# Side-chain replacements in a nanobody against a Paenibacillus metallophosphoesterase family protein

The starting design is a nanobody that lays its CDR3 loop along a strand of the target, a metallophosphoesterase family protein from Paenibacillus, possibly a single domain of it. All structures here are modeled, so every effect on binding is a prediction rather than a measurement.

Target: MTGRAGKPNRMSEEEYIGELQKLLRRNPDVLMLHQGPDVPAFGLPGHAGIRRELSAGPPLLLCCGHVHWDRPMAELDNGTQVINTDGRVLVFAAAELD

Starting design: EVQLLESGGGLVQAGDSLRLSCAASGRTSSLIAMGWFRQAPGKEREFVAAIILIVDITYYADSVKGRFTISRDNAKNTVYLQMNSLKPEDTAIYYCAAHKFGEAVRLYDADGVNYWGQGTQVTVSS

In silico complex, binder last:
């Protein structure tokens, strides 16, 4: 169900992956996503579909959040650097906005 | 918005070093990255180097790797380009470039730049 009443501020997985694919087709060097990949090698939670999409292309820098990590960064198999900024972005962004 | 002011350009001989500076002012907290492009006579602006301001990750064009180093001060409002072992082919106007936060940022293409400086001339004589 994809209607407005059935979508309380979240995209479905299929919609999210579709939007990610659109962004990736623009060949970004730095990408900012609300939701990020998992990194199973380090036990870091996240979305496996996002990890697969990112890993299939050239390496990039990803800034994301949504899910808490016990470390601020991790690297995917293709060299993509993932910065998880949940909770940290609010403090960092407030300091940067001055 | 954001203003960028370059300095440090000049005339040098091959093998010399120069250090370029770019001071950012205005809404600098809106920036995710800063860097340098250059434009030689009759050519398009080409990427030289960039630094990601939140984590100090750096990027370089292949033609300058090992010779040029991008860095910034602790205040995070000024970036530097240390240019060593300069060659005549490095002769160009060097432009400071800045990128705003956004969903997808393209560092290597001039079309991805949100703010430009006025440029500073670097001339390397043989």
């Amino acid at each position: 169900m994809t209607g407005r009443a059935g979508k309380p501020n979240r995209m479905s997985e299929e919609e999210y992956i579709g939007e990610l694919q659109k962004l990736l087709r623009r060949n970004p060097d730095v990408l900012m996503l609300h939701q990020g990949p998992d990194v199973p090698a380090f036990g870091l939670p996240g979305h496996a579909g996002i990890r697969r999409e990112l890993s299939a292309g050239p390496p990039l820098l990803l800034c994301c959040g949504h899910v808490h990590w016990d470390r601020p960064m991790a690297e995917l198999d293709n060299g993509t650097q993932v910065i998880n900024t949940d909770g940290r972005v609010l403090v960092f962004a407030a300091a940067e906005l001055d | 918005e954001v203003q960028l002011l370059e300095s440090g350009g000049g005339l040098v001989q091959a093998g010399d070093s120069l250090r370029l500076s770019c001071a950012a002012s205005g809404r600098t907290s809106s920036l995710i990255a800063m860097g340098w492009f250059r434009q030689a006579p009759g050519k398009e602006r080409e990427f030289v180097a960039a630094i990601i301001l939140i984590v100090d990750i750096t990027y370089y064009a292949d033609s300058v790797k090992g010779r040029f180093t991008i860095s910034r001060d602790n205040a995070k409002n000024t970036v530097y380009l240390q240019m060593n072992s300069l060659k005549p082919e490095d002769t160009a106007i060097y432009y400071c470039a800045a990128h705003k936060f956004g969903e997808a940022v393209r560092l290597y293409d001039a079309d991805g730049v949100n703010y430009w400086g006025q440029g500073t001339q670097v001339t390397v004589s043989s």

Numbering runs sequentially along each chain, without an antibody scheme. In CDR3, the backbones of E103, V105, L107 and Y108 form hydrogen bonds along the target strand from D29 to M32. Binder I32 and F101 rest against target M32. In CDR2, I52 and I57 cover target L61, while V55 meets target I83.

## CDR3 along the target strand

The first candidate is G102R/L107R/Y108G. Binder G102 grazes target M32, L107 lies against target D29 and V30, and Y108 also leans on that aspartate. We'd expect this variant to bind much more weakly than the parent sequence, the best design so far. It has no reliable pose, so its contacts are unknown. Losing two large, mostly nonpolar side chains may outweigh any attraction between arginine and the aspartate.

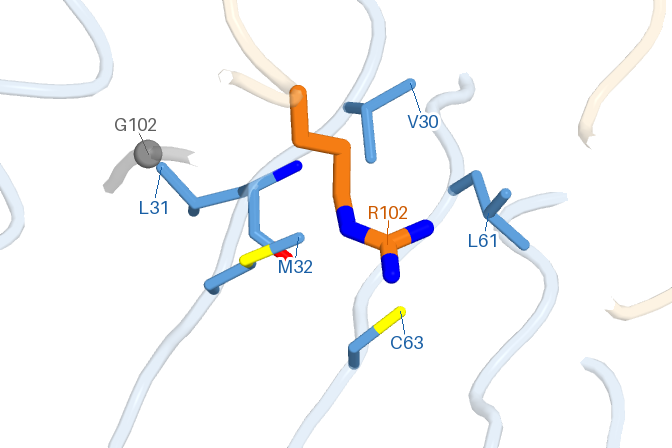
G102R laid onto the parent's pose, with the old side chain gray, the new one orange, and target V30, L31, M32, L61 and C63 blue. The close-ups each come from a single predicted structure, whose polar contacts are dashed; the text follows the consensus of the predictions, so the two can differ.

I54F/R106N/L107Y changes L107 along with two lightly engaged residues: I54, near target C63, and R106, beside target R26 through D29. Think of it as a large predicted downgrade to binding. No dependable placement emerges, perhaps because the added aromatic rings are hard to accommodate.

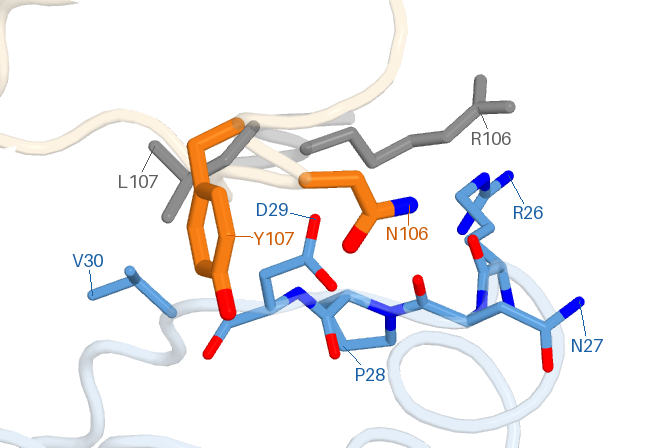
L107Y and R106N laid onto the parent's pose, beside target R26 through V30.

G102Q alone adds a polar side chain where glycine skims target M32. The predicted outcome is essentially no change in affinity, and the parent sequence stays. The pose shifts, but Q102 still only skims the methionine, suggesting that it adds little here.

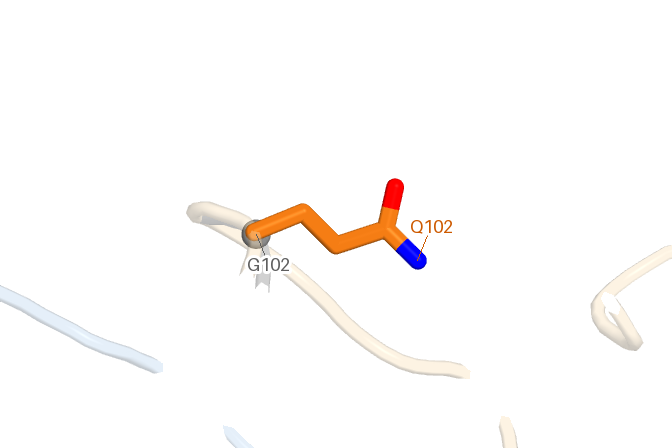
G102Q with the old binder laid onto the new pose and no target residue close enough to draw.

R106K keeps the positive charge of a residue that brushes target R26 through D29. Modeled affinity after this replacement is reduced, and the pose becomes uncertain. Arginine's broad, flat end may suit this surface better than lysine's compact amine.

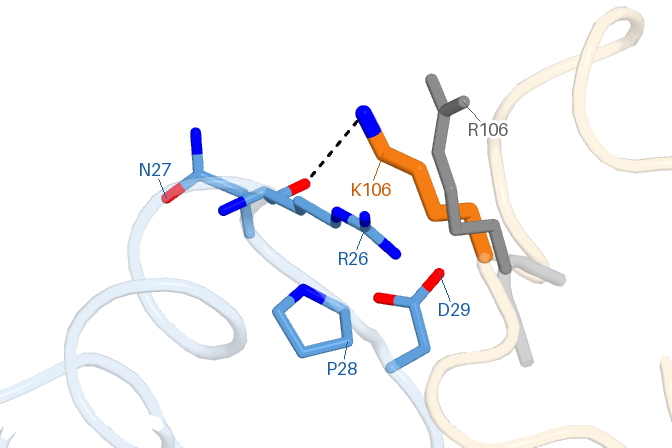
R106K beside target R26, N27, P28 and D29.

## CDR2 and the hydrophobic patch

In S29T/I54L/Y59F, binder S29 has no steady partner, while I54 and Y59 just reach target C63 and L61, respectively. Together the replacements are predicted to make the nanobody bind worse. No clear pose results, and the faint original contacts do not explain the loss.

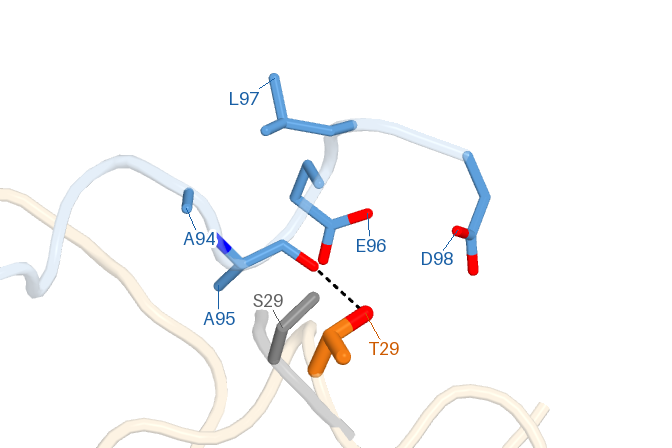
S29T with target A94 through D98.

I52L/Y59I/L107F alters two residues facing target L61, plus the leucine on target D29 and V30. We'd expect binding far weaker than the parent's. The complex is poorly defined. All the new side chains are hydrophobic, so shape may be the problem.

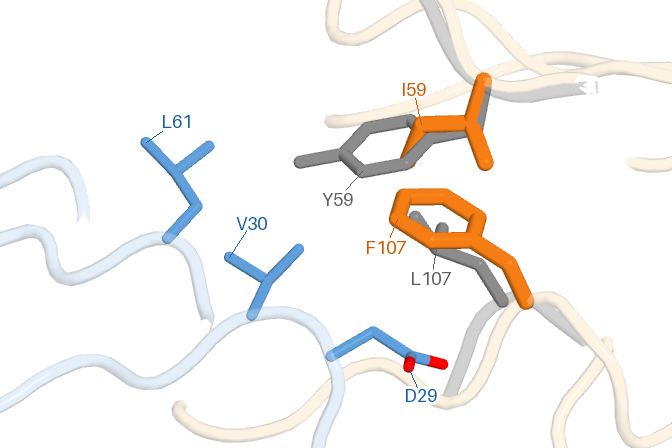
L107F and Y59I laid onto the parent's pose, near target D29, V30 and L61.

I52L/F101W/R106H replaces residues that sit on target L61, on target M32 and near target R26 through D29, respectively. This amounts to a major downgrade in computed binding. With no trustworthy pose, both the rebranched CDR2 side chain and the bulky tryptophan remain plausible causes, as does the lost arginine.

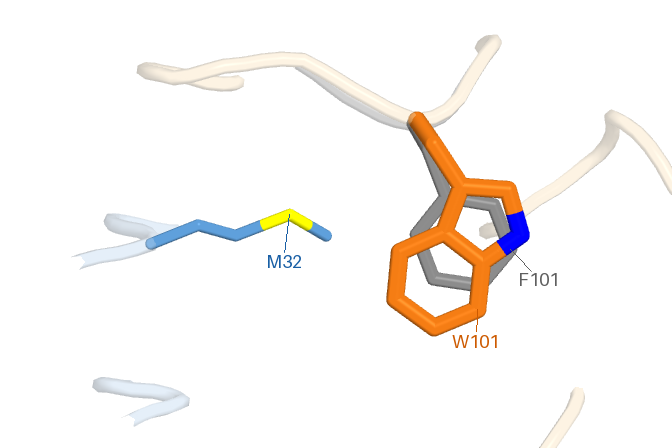
F101W laid onto the parent's pose, beside target M32.

I52V/I54L/Y108D changes the isoleucines near target L61 and C63 and the tyrosine on target D29. The predicted outcome is a loss of affinity. The placement is unresolved, but valine may cover the patch less fully, and the new aspartate could repel the target's.

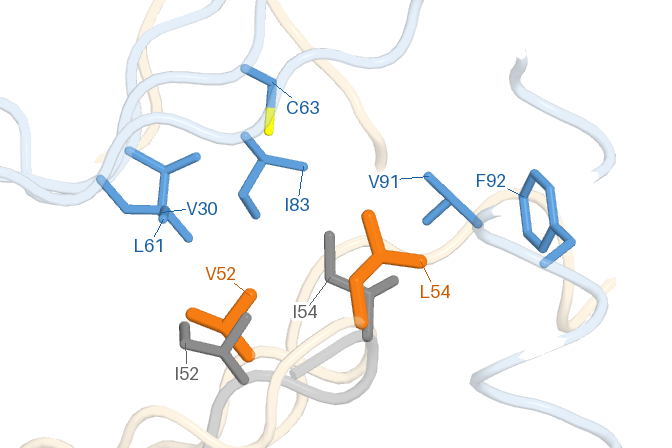
I52V and I54L with target V30, L61, C63, I83, V91 and F92.

## CDR3 and the target loop before the strand

A104S/V105G/Y108F replaces residues resting on target P28, V30 and D29, respectively. Predicted affinity for the target is reduced, with no settled pose. Glycine removes the valine's packing and may loosen the backbone that pairs with the target strand.

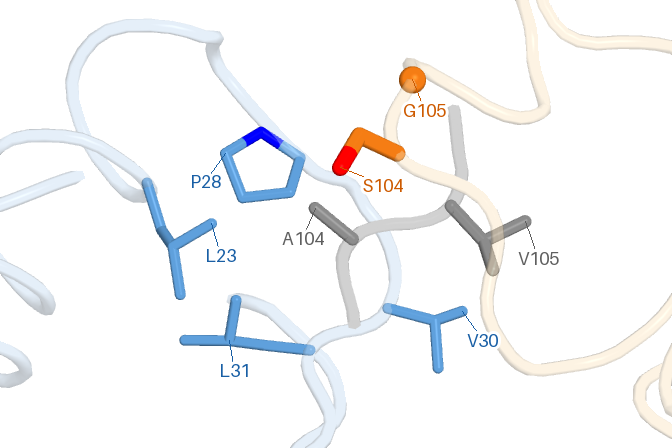
A104S and V105G laid onto the parent's pose, near target L23, P28, V30 and L31.

S29A/A104S/L107V changes the unengaged CDR1 serine, the alanine on target P28 and the leucine on target D29 and V30. The set is predicted to make the nanobody bind much worse. New contacts cannot be assigned, though a hydroxyl may fit poorly against the proline, and valine may lack leucine's reach.

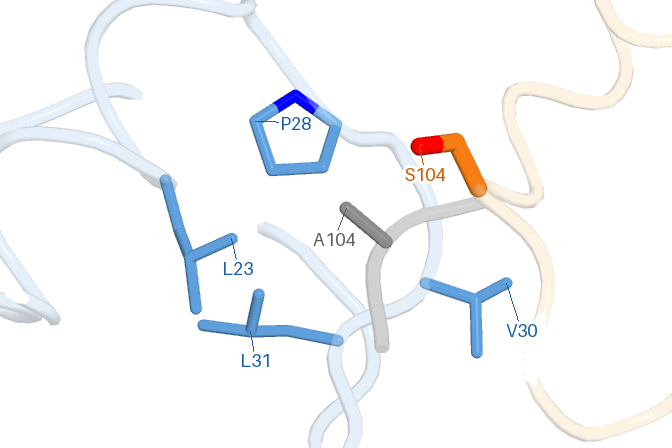
A104S laid onto the parent's pose, near target L23, P28, V30 and L31.

Y59H/R106K/L107M alters the light contacts with target L61 and R26 through D29, along with the same leucine. We'd expect weaker binding than the parent's. The pose is uncertain, and because R106K is unfavorable alone, the other replacements need not be responsible.

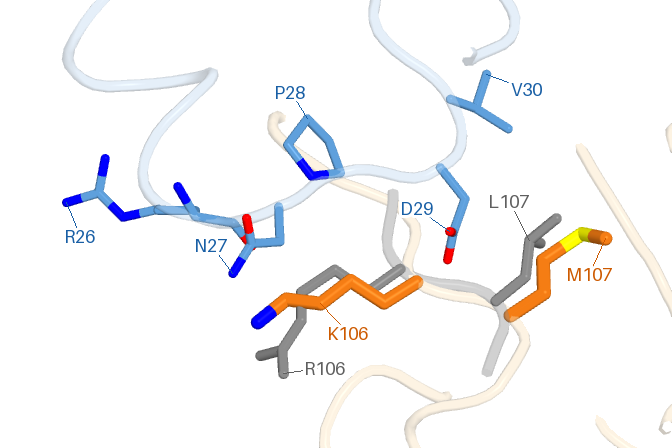
R106K and L107M laid onto the parent's pose, beside target R26 through V30.

In F101I/E103R/R106Y, the original F101 lies on target M32, E103 meets target L23 and pairs with the M32 backbone, and R106 brushes the target loop. Think of this as a predicted upgrade to binding; it becomes the parent sequence.

Binder I101 now contacts target F92, A93 and E96 as well as M32, R103 keeps the glutamate's contacts, and Y106 settles against target R26, N27 and P28. In exchange, A104 loses its packing on target P28, L107 its packing on target V30, and Y108 its backbone hydrogen bond to target D29. Tyrosine's ring may cover the loop better, and arginine may suit the target's acidic C-terminal tail, but no single replacement can be credited.

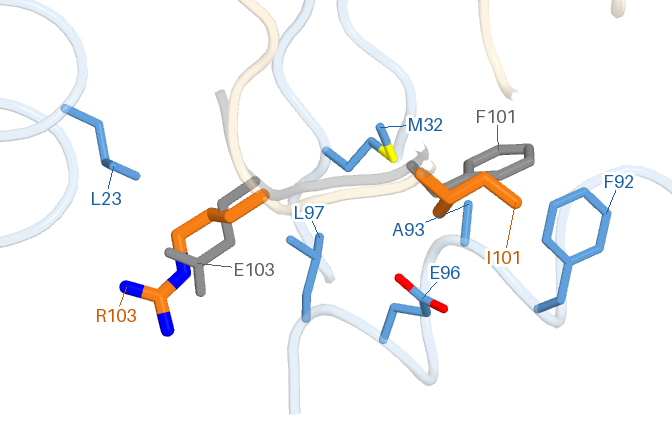
E103R and F101I with target L23, M32, F92, A93, E96 and L97.

## The contacts from target D29 to M32

Y108S, made on the new parent, removes the ring lying against target D29. The predicted outcome is a large loss of affinity, with no reliable pose. As a lone replacement, it suggests that the ring supports the contact or the shape of CDR3 in a way serine cannot.

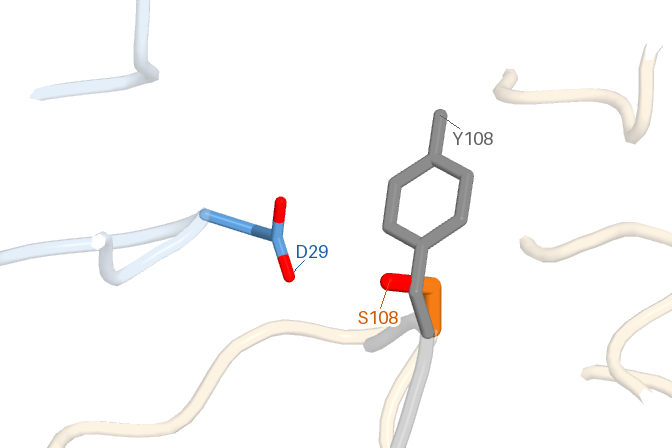
Y108S laid onto the parent's pose, beside target D29.

G102Q returns in a background where the glycine grazes target M32 and L97. Computed affinity is greatly improved, and this candidate becomes the parent sequence. Q102 touches the same residues just as lightly, so its contacts do not explain the gain. Since it was neutral earlier, its effect appears to depend on the surrounding CDR3 replacements.

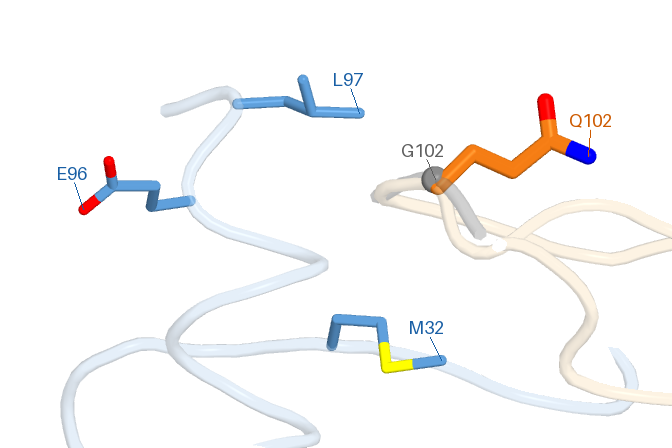
G102Q with target M32, E96 and L97.

I52W/Y59V/R103W changes I52 on target L61, Y59 near target D29 and L61, and R103. That arginine rests on target L23 and now has a further hydrogen bond to the target M32 backbone. The replacements are predicted to make the nanobody bind far worse. No clear pose emerges; the tryptophans may crowd the interface, and the arginine's extra bond is probably lost.

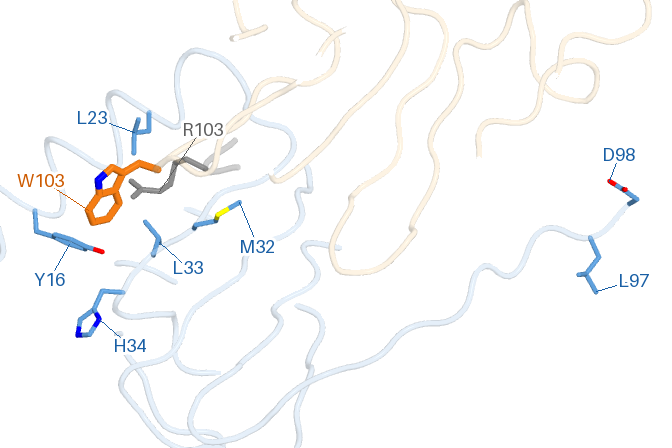
R103W with target Y16, L23, M32, L33, H34, L97 and D98.

I52R/R103K/V105I changes the same isoleucine and arginine, plus the valine on target V30. We'd expect much weaker binding than the parent's. The placement is unresolved, but a charge against target L61 could be costly, and lysine may not reproduce arginine's hydrogen bonding.

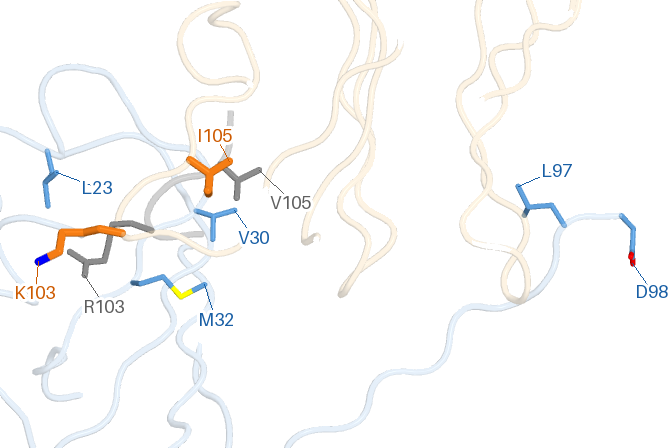
R103K and V105I with target L23, V30, M32, L97 and D98.

R103H/Y106H/L107N replaces the residues on target L23 and M32, on target R26 through P28, and on target D29. Consider it a steep downgrade in predicted binding. There is no dependable pose, possibly because these side chains offer less reach and less nonpolar surface.

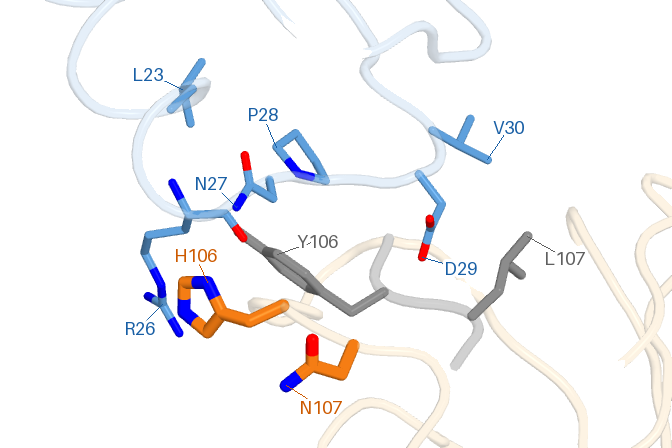
Y106H and L107N laid onto the parent's pose, near target L23 and R26 through V30.

V105Y/Y106D/L107M alters consecutive residues lying on target V30, R26 through P28, and D29. The predicted outcome is a large loss of affinity, again without a defined pose. Tyrosine may be too large for the valine's site, while aspartate gives up the ring over the loop.

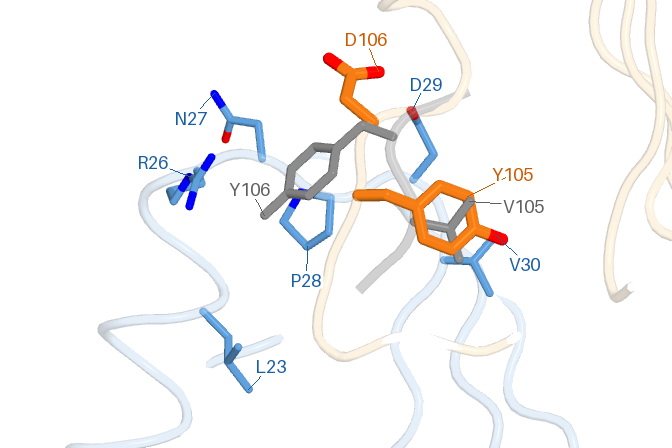
Y106D and V105Y laid onto the parent's pose, near target L23 and R26 through V30.

## The whole interface

The best design carries F101I/G102Q/E103R/R106Y. It is predicted to bind far better than the starting design, with moderate confidence in the modeled interface.

Final design: EVQLLESGGGLVQAGDSLRLSCAASGRTSSLIAMGWFRQAPGKEREFVAAIILIVDITYYADSVKGRFTISRDNAKNTVYLQMNSLKPEDTAIYYCAAHKIQRAVYLYDADGVNYWGQGTQVTVSS

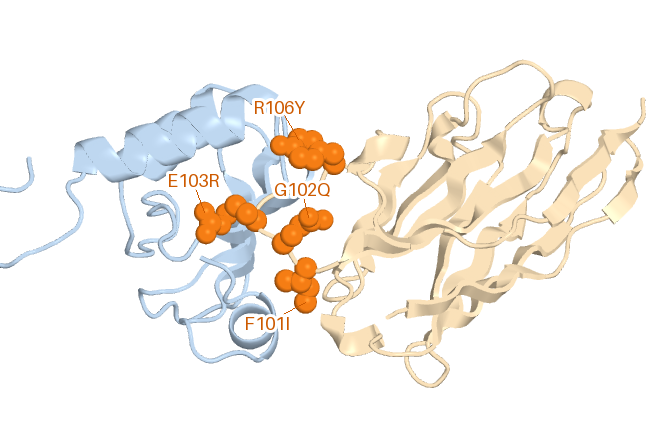
The final complex, with the target pale blue, the binder pale orange and the side chains that differ from the start as orange spheres.

The predictions favor a CDR3 whose backbone, at positions 103, 105 and 107, hydrogen-bonds to the target strand from D29 to M32. The favored side chains are arginine at 103 against target L23, a compact valine at 105 on target V30, an aromatic tyrosine at 106 over target R26 through P28, and leucine at 107 and tyrosine at 108 against target D29. Glutamine at 102 helps alongside I101, R103 and Y106, though not in the starting loop. Branched hydrophobic residues complete the interface: I32 on target M32, I52 and I57 on target L61, and I54 and V55 on target I83.

The replacements most clearly disfavored are Y108S and R106K, each tested alone. Every candidate that changes binder I52, V105 or L107, or replaces R103, is also predicted to lose affinity. Those changes always come with others, so keeping these residues is a reasonable precaution rather than an established requirement.